The target is a response regulator from Planctomycetota, possibly a single domain of it.

Target sequence: MLAKQAAMSRRGTVLLVDDNELFRESLADLLALEGAEICEAANGREALEKAKSRALDLAVLDLNLPDTTGVKVYSEIVRVQPTPCIFMTAEAEAALVDEAFELHPLELLRKPFEIGVFRDLVRRVLFGK

Starting minibinder sequence: MKKKKKKKLKKKIEKILEKLAEKSGYAPKKHPKPYTADDALDLLQYLQFNDMLDDPEVKELLEEAKELAEEYEPDDKEIKIILKILVKAIEAAQ

This is the structural model for those sequences.
Amino acid sequence: MLAKQAAMSRRGTVLLVDDNELFRESLADLLALEGAEICEAANGREALEKAKSRALDLAVLDLNLPDTTGVKVYSEIVRVQPTPCIFMTAEAEAALVDEAFELHPLELLRKPFEIGVFRDLVRRVLFGK
Amino acid sequence: MKKKKKKKLKKKIEKILEKLAEKSGYAPKKHPKPYTADDALDLLQYLQFNDMLDDPEVKELLEEAKELAEEYEPDDKEIKIILKILVKAIEAAQ
Repeated sequence: MLAKQAAMSRRGTVLLVDDNELFRESLADLLALEGAEICEAANGREALEKAKSRALDLAVLDLNLPDTTGVKVYSEIVRVQPTPCIFMTAEAEAALVDEAFELHPLELLRKPFEIGVFRDLVRRVLFGK
Repeated sequence: MKKKKKKKLKKKIEKILEKLAEKSGYAPKKHPKPYTADDALDLLQYLQFNDMLDDPEVKELLEEAKELAEEYEPDDKEIKIILKILVKAIEAAQ
């Protein structure tokens, strides 16, 4: 009866911020299979520009970016619009991790992390399943 | 013909992924076979984390994946993503 698939295809804009082009583009391809619209950024400046230009349903942010930290980027995003977030990190100082937790992310994931588990989380956030 | 060709391609990709997993130490928990696109990206994370993209054997395996992508015209979305991940890994190694 309901066009659940069509409703899912209109939902779910994800801002994905990671300076590792290979990983970022690969992850974006996998998230698009879920029906999400992916807005990619390679650094904090790009991320903020895109957050100002479109509505977001989820932000996925690396903690270490070439120009800033994911914590600072997310702090600015929430000033523009309320958005839940997931943080990713390969290597981060304990203080930065503590700062990230203070922003109450949905998760903080240490790389390498299980992609299937991540996609399940994103699916639940965007589509309630 | 396409069904038979697709089955042959899947076997070749799985062999490449198995060898890359052996090099990286990646061991998929949920779906040991066949490998999925999630597994390919998991494996890529391990290769990058361990600085193995410049390993000669890894490079050879990635070049095999590129040859498969050029030789076969895959229309399966998951196969296409797996091959895209592996081919992009060549660029990252440059």

All structures and effects described here are computed predictions that have not been verified by experiment.

The first candidate mutates binder leucine 44 to glutamate, at a helix 2 position resting against target Leu22. It underperforms the starting design in silico. Glutamate still reaches Leu22, but a charged group is probably a poorer neighbor for that nonpolar side chain.

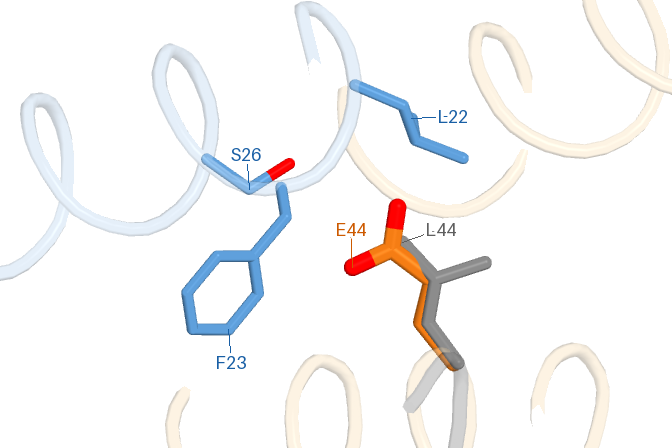
Leucine 44 to glutamate beside target Leu22, Phe23 and Ser26, with the old side chain gray, the new one orange and target residues blue. These views use one predicted model apiece and draw its polar contacts as dashes; only those that persist from model to model count as bonds in the text.

Also in helix 2, glutamine 45 to glutamate alters a residue that contacts target Phe23 and Pro112 and hydrogen bonds to the Phe113 backbone. The predicted effect is negative. These contacts persist, so the likely cost is placing a charge among nonpolar groups.

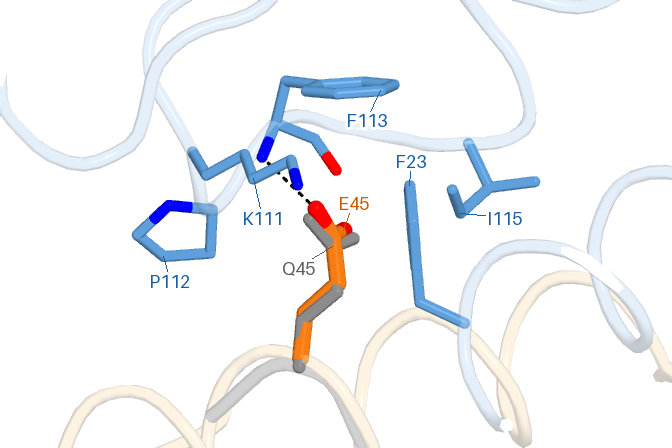
Glutamine 45 to glutamate near target Phe23, Pro112 and Phe113.

The next candidate combines leucine 41 to methionine with isoleucine 85 to methionine. Leu41, in helix 2, sits among target Phe23, Ser26, Leu27, Leu30 and Ile115, while Ile85, in helix 4, meets Ser26. The modelled interface improves, making this the best design so far. Met41 keeps the same partners and Met85 extends to target Leu30. That added nonpolar contact may help, although this comparison alone cannot separate the mutations.

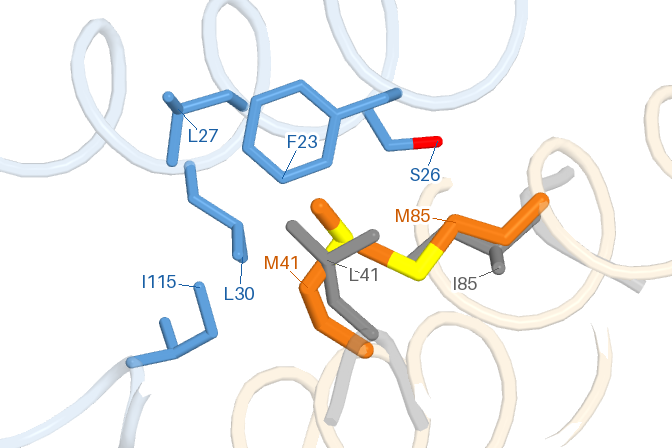
Leucine 41 and isoleucine 85, each to methionine, with target Phe23, Ser26, Leu27, Leu30 and Ile115.

Aspartate 38 to glutamate is paired with lysine 84 to tyrosine. Asp38, in helix 2, touches target Ile115 and forms a salt bridge with Arg119; Lys84, in helix 4, forms one with target Asp29. This candidate underperforms the best design so far in silico. Glu38 keeps its bridge but approaches the like charge of target Glu34, and Tyr84 has no lasting contact. Either repulsion or the lost Asp29 pairing could be responsible.

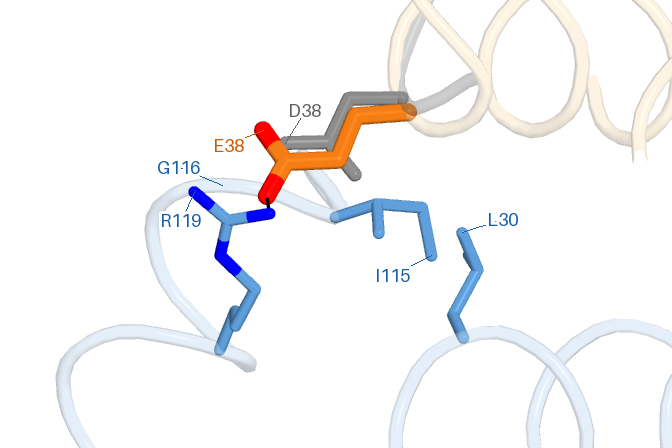
Aspartate 38 to glutamate near target Leu30, Ile115 and Arg119.

Alanine 37 to proline changes a helix 2 residue that only grazes target Leu30. The predicted effect is neutral, and alanine stays. Proline brushes target Leu30 and Leu33, apparently too lightly to matter.

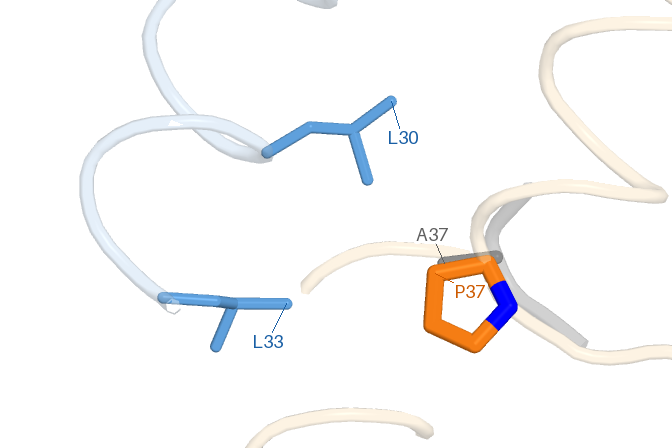
Alanine 37 to proline beside target Leu30 and Leu33.

Three mutations follow together: lysine 29 to leucine, tyrosine 46 to tryptophan and phenylalanine 49 to arginine. The loop residue Lys29 forms a salt bridge with target Glu114. In helix 2, Tyr46 has no persistent contact and Phe49 meets target Ala90 and Lys111. The modelled interface is about as good as before, and none is retained. Leu29 and Trp46 make no stable contact, while Arg49 lies against target Pro112. The lost interactions may be dispensable, or the effects may cancel.

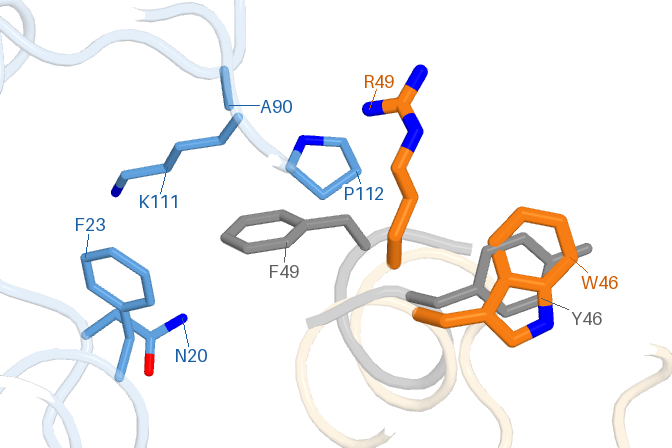
Phenylalanine 49 to arginine and tyrosine 46 to tryptophan near target Ala90, Lys111 and Pro112.

Aspartate 42 to glutamate comes with methionine 85 to valine. Asp42, in helix 2, touches target Ile115 and hydrogen bonds to its backbone; Met85 covers target Ser26 and Leu30. The modelled interface deteriorates sharply. Glu42 preserves the hydrogen bond but now lies against the acidic target Glu114, and the short Val85 only skims target Leu22 and Ser26. Charge crowding and lost packing are both plausible causes.

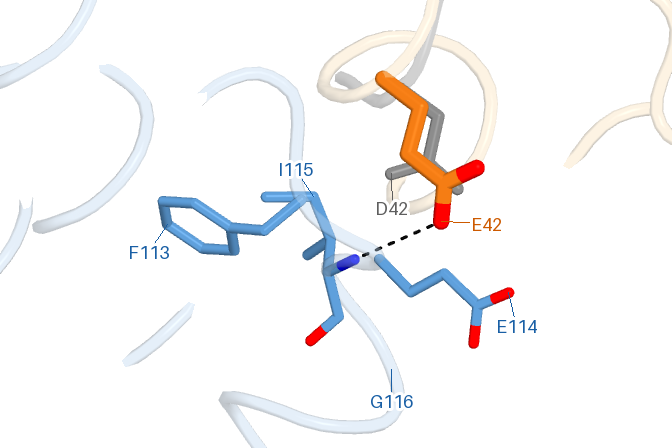
Aspartate 42 to glutamate beside target Glu114 and Ile115.

Another candidate carries alanine 37 to lysine, aspartate 38 to glycine and lysine 88 to leucine. Ala37 grazes target Leu30, Asp38 engages Ile115 and Arg119, and Lys88, in helix 4, pairs with target Glu25. The predicted effect is strongly negative. Lys37 contacts target Leu30 and Leu33, and Leu88 contacts Leu22 and Glu25, but Gly38 makes only faint contact. Two salt bridges are gone, and glycine may also destabilize the helix.

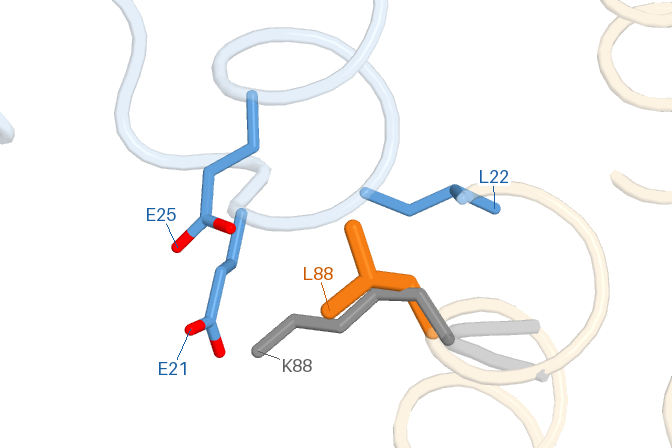
Lysine 88 to leucine near target Glu21, Leu22 and Glu25.

Lysine 77 to arginine exchanges a helix 4 residue lying against target Leu33. In silico the candidate performs on a par with the best design so far, so lysine remains. Arginine keeps the contact, probably because both side chains offer a long aliphatic stem.

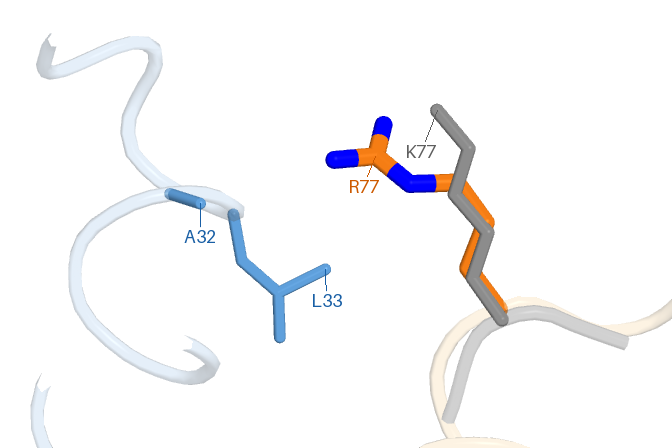
Lysine 77 to arginine beside target Ala32 and Leu33.

Methionine 41 to threonine changes the residue nestled among target Phe23, Ser26, Leu27, Leu30 and Ile115. The candidate underperforms by a wide margin in silico. Threonine reaches only Leu30 and Ile115, and is probably too short and polar to fill this largely hydrophobic pocket.

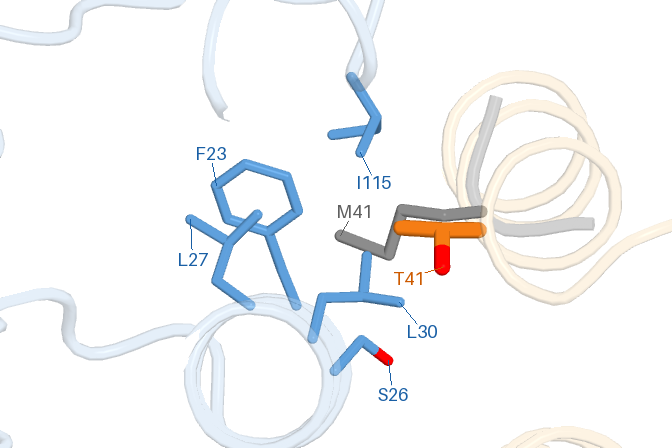
Methionine 41 to threonine among target Phe23, Ser26, Leu27, Leu30 and Ile115.

In the same pocket, methionine 41 to leucine restores the starting residue. The predicted effect is positive, and this becomes the best design so far. Leucine has the same partners, so the contacts do not explain the gain, though its lower flexibility may help. Since the design now differs from the start only by Met85, that mutation accounts for the earlier improvement.

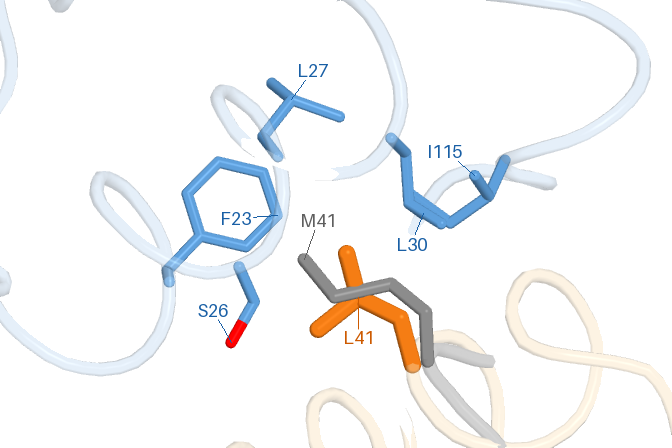
Methionine 41 to leucine among target Phe23, Ser26, Leu27, Leu30 and Ile115.

Lysine 84 to arginine alters the binder's salt-bridge partner for target Asp29. The modelled interface neither improves nor deteriorates, and lysine is kept. Arginine forms the same bridge, suggesting that either positive side chain serves.

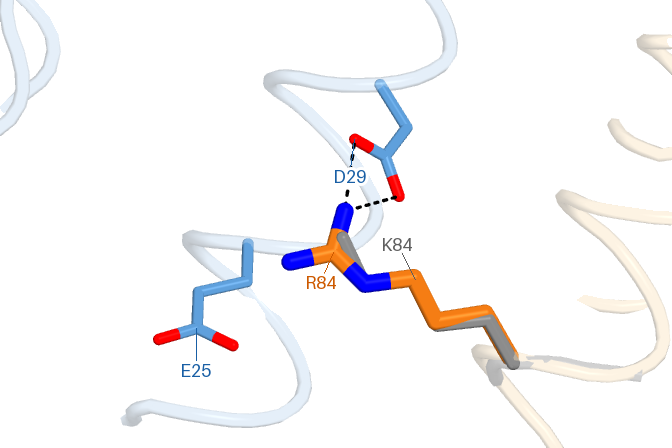
Lysine 84 to arginine near target Glu25 and Asp29.

Glutamate 14 to aspartate, aspartate 42 to asparagine and leucine 62 to phenylalanine are introduced together. Glu14, in helix 1, and Leu62, in helix 3, make no regular target contact, whereas Asp42 touches target Ile115 and bonds to its backbone. This candidate outperforms the best design so far in silico, and all three mutations carry forward. Asn42 keeps those interactions and adds a hydrogen bond to target Glu114, while binder Tyr46 gains contact with target Pro112. A neutral amide plausibly suits the acidic neighbor better. Asp14 and Phe62 stay off the interface, but their contributions cannot be excluded.

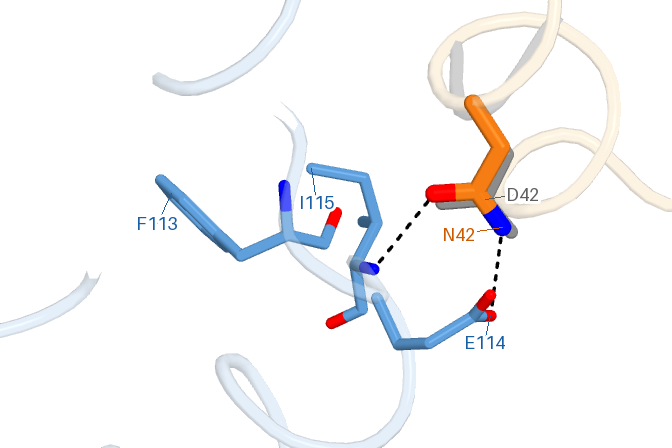
Aspartate 42 to asparagine beside target Phe113, Glu114 and Ile115.

Tyrosine 26 to glutamate accompanies glutamine 45 to phenylalanine. The loop residue Tyr26 brushes target Glu114; Gln45 meets target Phe23 and Pro112 and bonds to the Phe113 backbone. The modelled interface deteriorates. Glu26 makes no lasting contact. Phe45 spreads across target Phe23, Lys111, Pro112, Phe113 and Ile115 but cannot form the hydrogen bond, and binder Leu41 loses target Phe23. The ring may crowd the pocket, although its effect is not isolated.

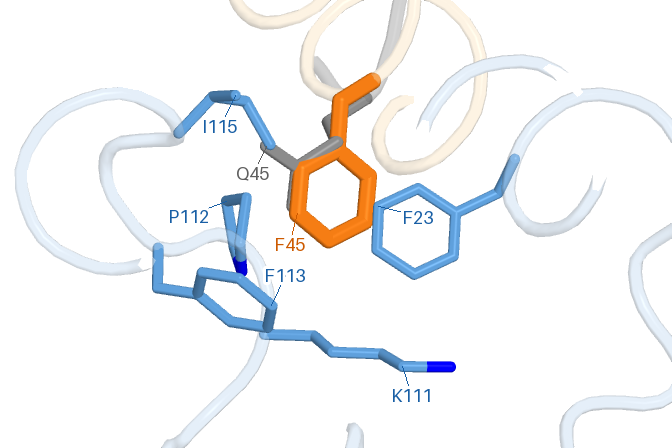
Glutamine 45 to phenylalanine near target Phe23, Lys111, Pro112, Phe113 and Ile115.

A further candidate combines alanine 37 to phenylalanine, leucine 41 to glutamate and isoleucine 81 to histidine. Ala37 skims target Leu30, Leu41 fills the pocket, and Ile81, in helix 4, lies against target Asp29 and Leu33. The predicted effect is markedly negative. Phe37 contacts target Leu30 and Leu33, and His81 adds a hydrogen bond to Asp29. Glu41 bonds to target Ser26 but keeps only Ile115 of its nonpolar partners. A charge in the pocket is the likeliest cause, though the three effects are entangled.

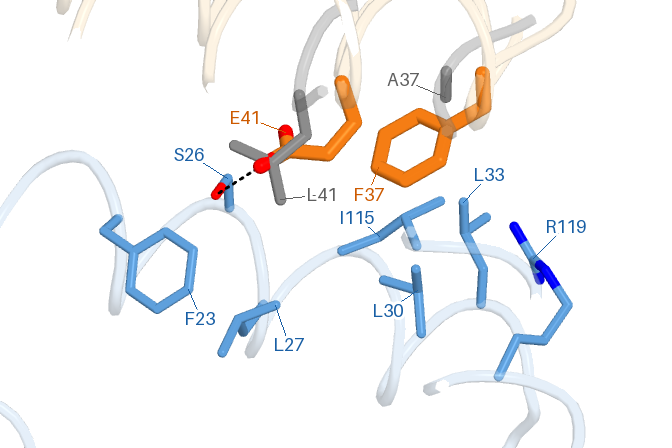
Leucine 41 to glutamate and alanine 37 to phenylalanine near target Ser26, Leu30, Leu33 and Ile115.

Tyrosine 26 to phenylalanine and lysine 29 to tyrosine, both in the loop, join isoleucine 81 to aspartate. Tyr26 grazes target Glu114, Lys29 has no stable contact in this design, and Ile81 meets target Asp29 and Leu33. The candidate greatly underperforms in silico. Neither new loop residue engages the target. Asp81 gives up the packing and sits close to target Asp29, so repulsion probably contributes.

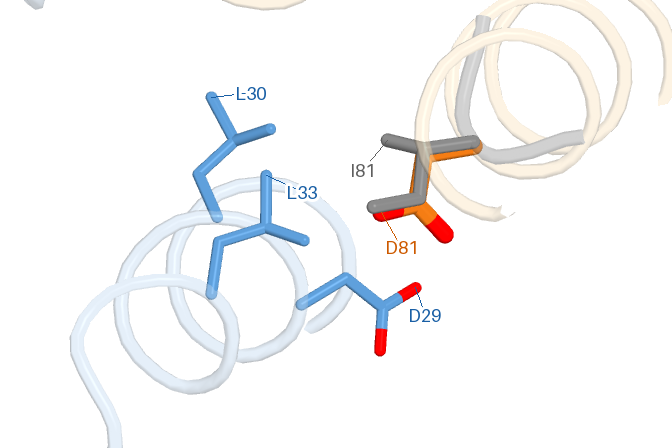
Isoleucine 81 to aspartate near target Asp29, Leu30 and Leu33.

Aspartate 38 to histidine and lysine 88 to alanine are combined with glutamine 45 to phenylalanine. Asp38 pairs with target Arg119, Gln45 bonds to the Phe113 backbone, and Lys88 touches target Leu22 while bridging Glu21 and Glu25. Here the predicted effect is negative. His38 contacts target Leu30, Ile115 and Arg119, Phe45 again spreads widely, and Ala88 scarcely reaches Leu22. The extra packing apparently fails to replace the lost salt bridges and hydrogen bonds, including that from binder Asn42 to target Glu114.

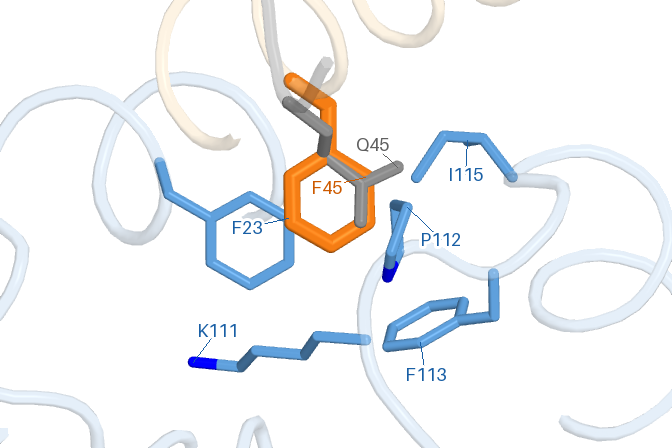
Glutamine 45 to phenylalanine beside target Phe23, Pro112 and Phe113.

Tyrosine 26 to glutamine, on its own, changes the loop residue that brushes target Glu114. Performance in silico is essentially unchanged, and tyrosine stays. Glutamine makes no persistent contact, suggesting that the light touch contributes little.

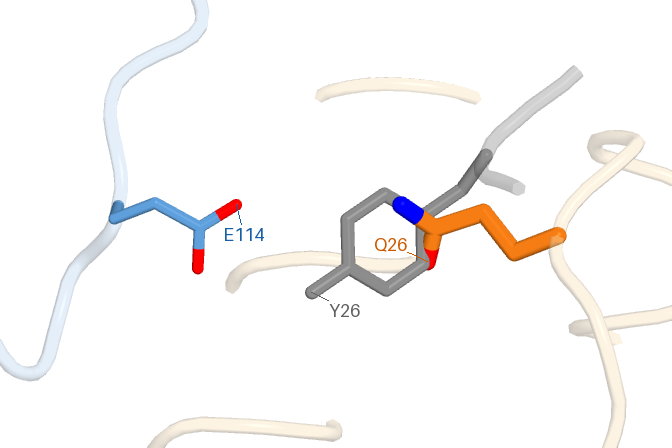
Tyrosine 26 to glutamine near target Glu114.

Methionine 85 to lysine replaces the residue covering target Ser26 and Leu30. The modelled interface deteriorates severely. Lysine forms salt bridges with target Glu25 and Asp29 and a hydrogen bond to the Glu25 backbone, but leaves Leu30. Binder Asp38 and Leu41 also lose packing contacts. The new charge pairs seem a poor trade for nonpolar contact at this position.

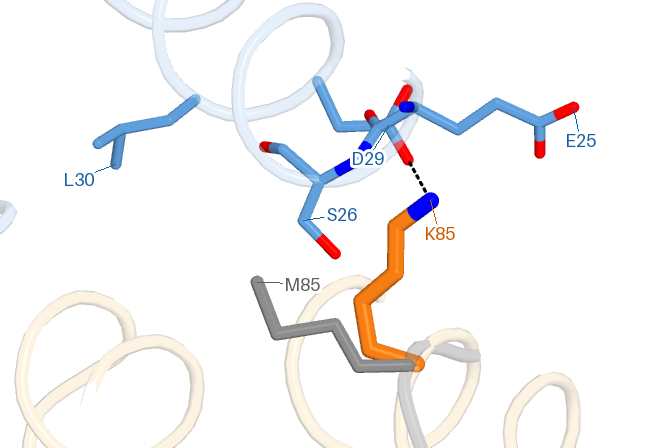
Methionine 85 to lysine near target Glu25, Ser26, Asp29 and Leu30.

The best design overall carries glutamate 14 to aspartate, aspartate 42 to asparagine, leucine 62 to phenylalanine and isoleucine 85 to methionine. It far outperforms the starting design in silico, and its interface is predicted with confidence.

Final sequence: MKKKKKKKLKKKIDKILEKLAEKSGYAPKKHPKPYTADDALNLLQYLQFNDMLDDPEVKELFEEAKELAEEYEPDDKEIKIILKMLVKAIEAAQ

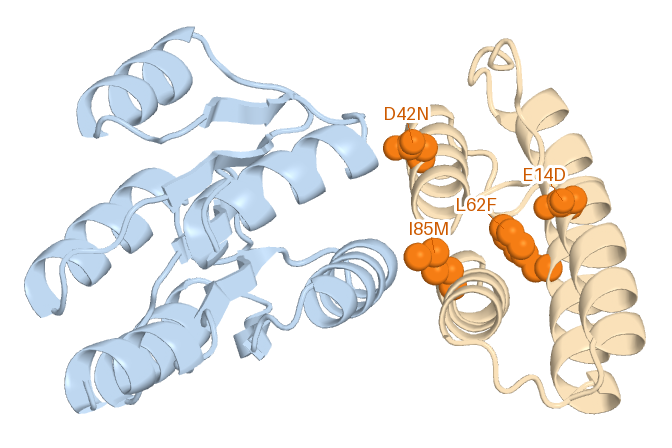
The final complex, with the target pale blue, the binder pale orange and side chains that differ from the start as orange spheres.

The predictions favor a nonpolar center presented by binder helices 2 and 4. Leucine at 41 best fills the pocket formed by target Phe23, Leu27, Leu30 and Ile115, and methionine at 85 reaches Leu30, with isoleucine at 81 beside target Leu33. Neutral amides are preferred along the target's Pro112 to Ile115 stretch: glutamine at 45 and, probably, asparagine at 42, both bonding to its backbone.

Around this center, the favored designs keep complementary charges, although their separate contributions are untested: aspartate at 38 for target Arg119, lysine or arginine at 84 for Asp29, and lysine at 88 for Glu21 and Glu25. Binder positions 26, 37 and 77 tolerate the single substitutions tried. The predictions disfavor short or charged side chains at 41 and 85 and glutamate at 44 or 45. With less certainty, they also argue against an aromatic ring at 45 and against acidic residues crowding target Asp29, Glu34 or Glu114.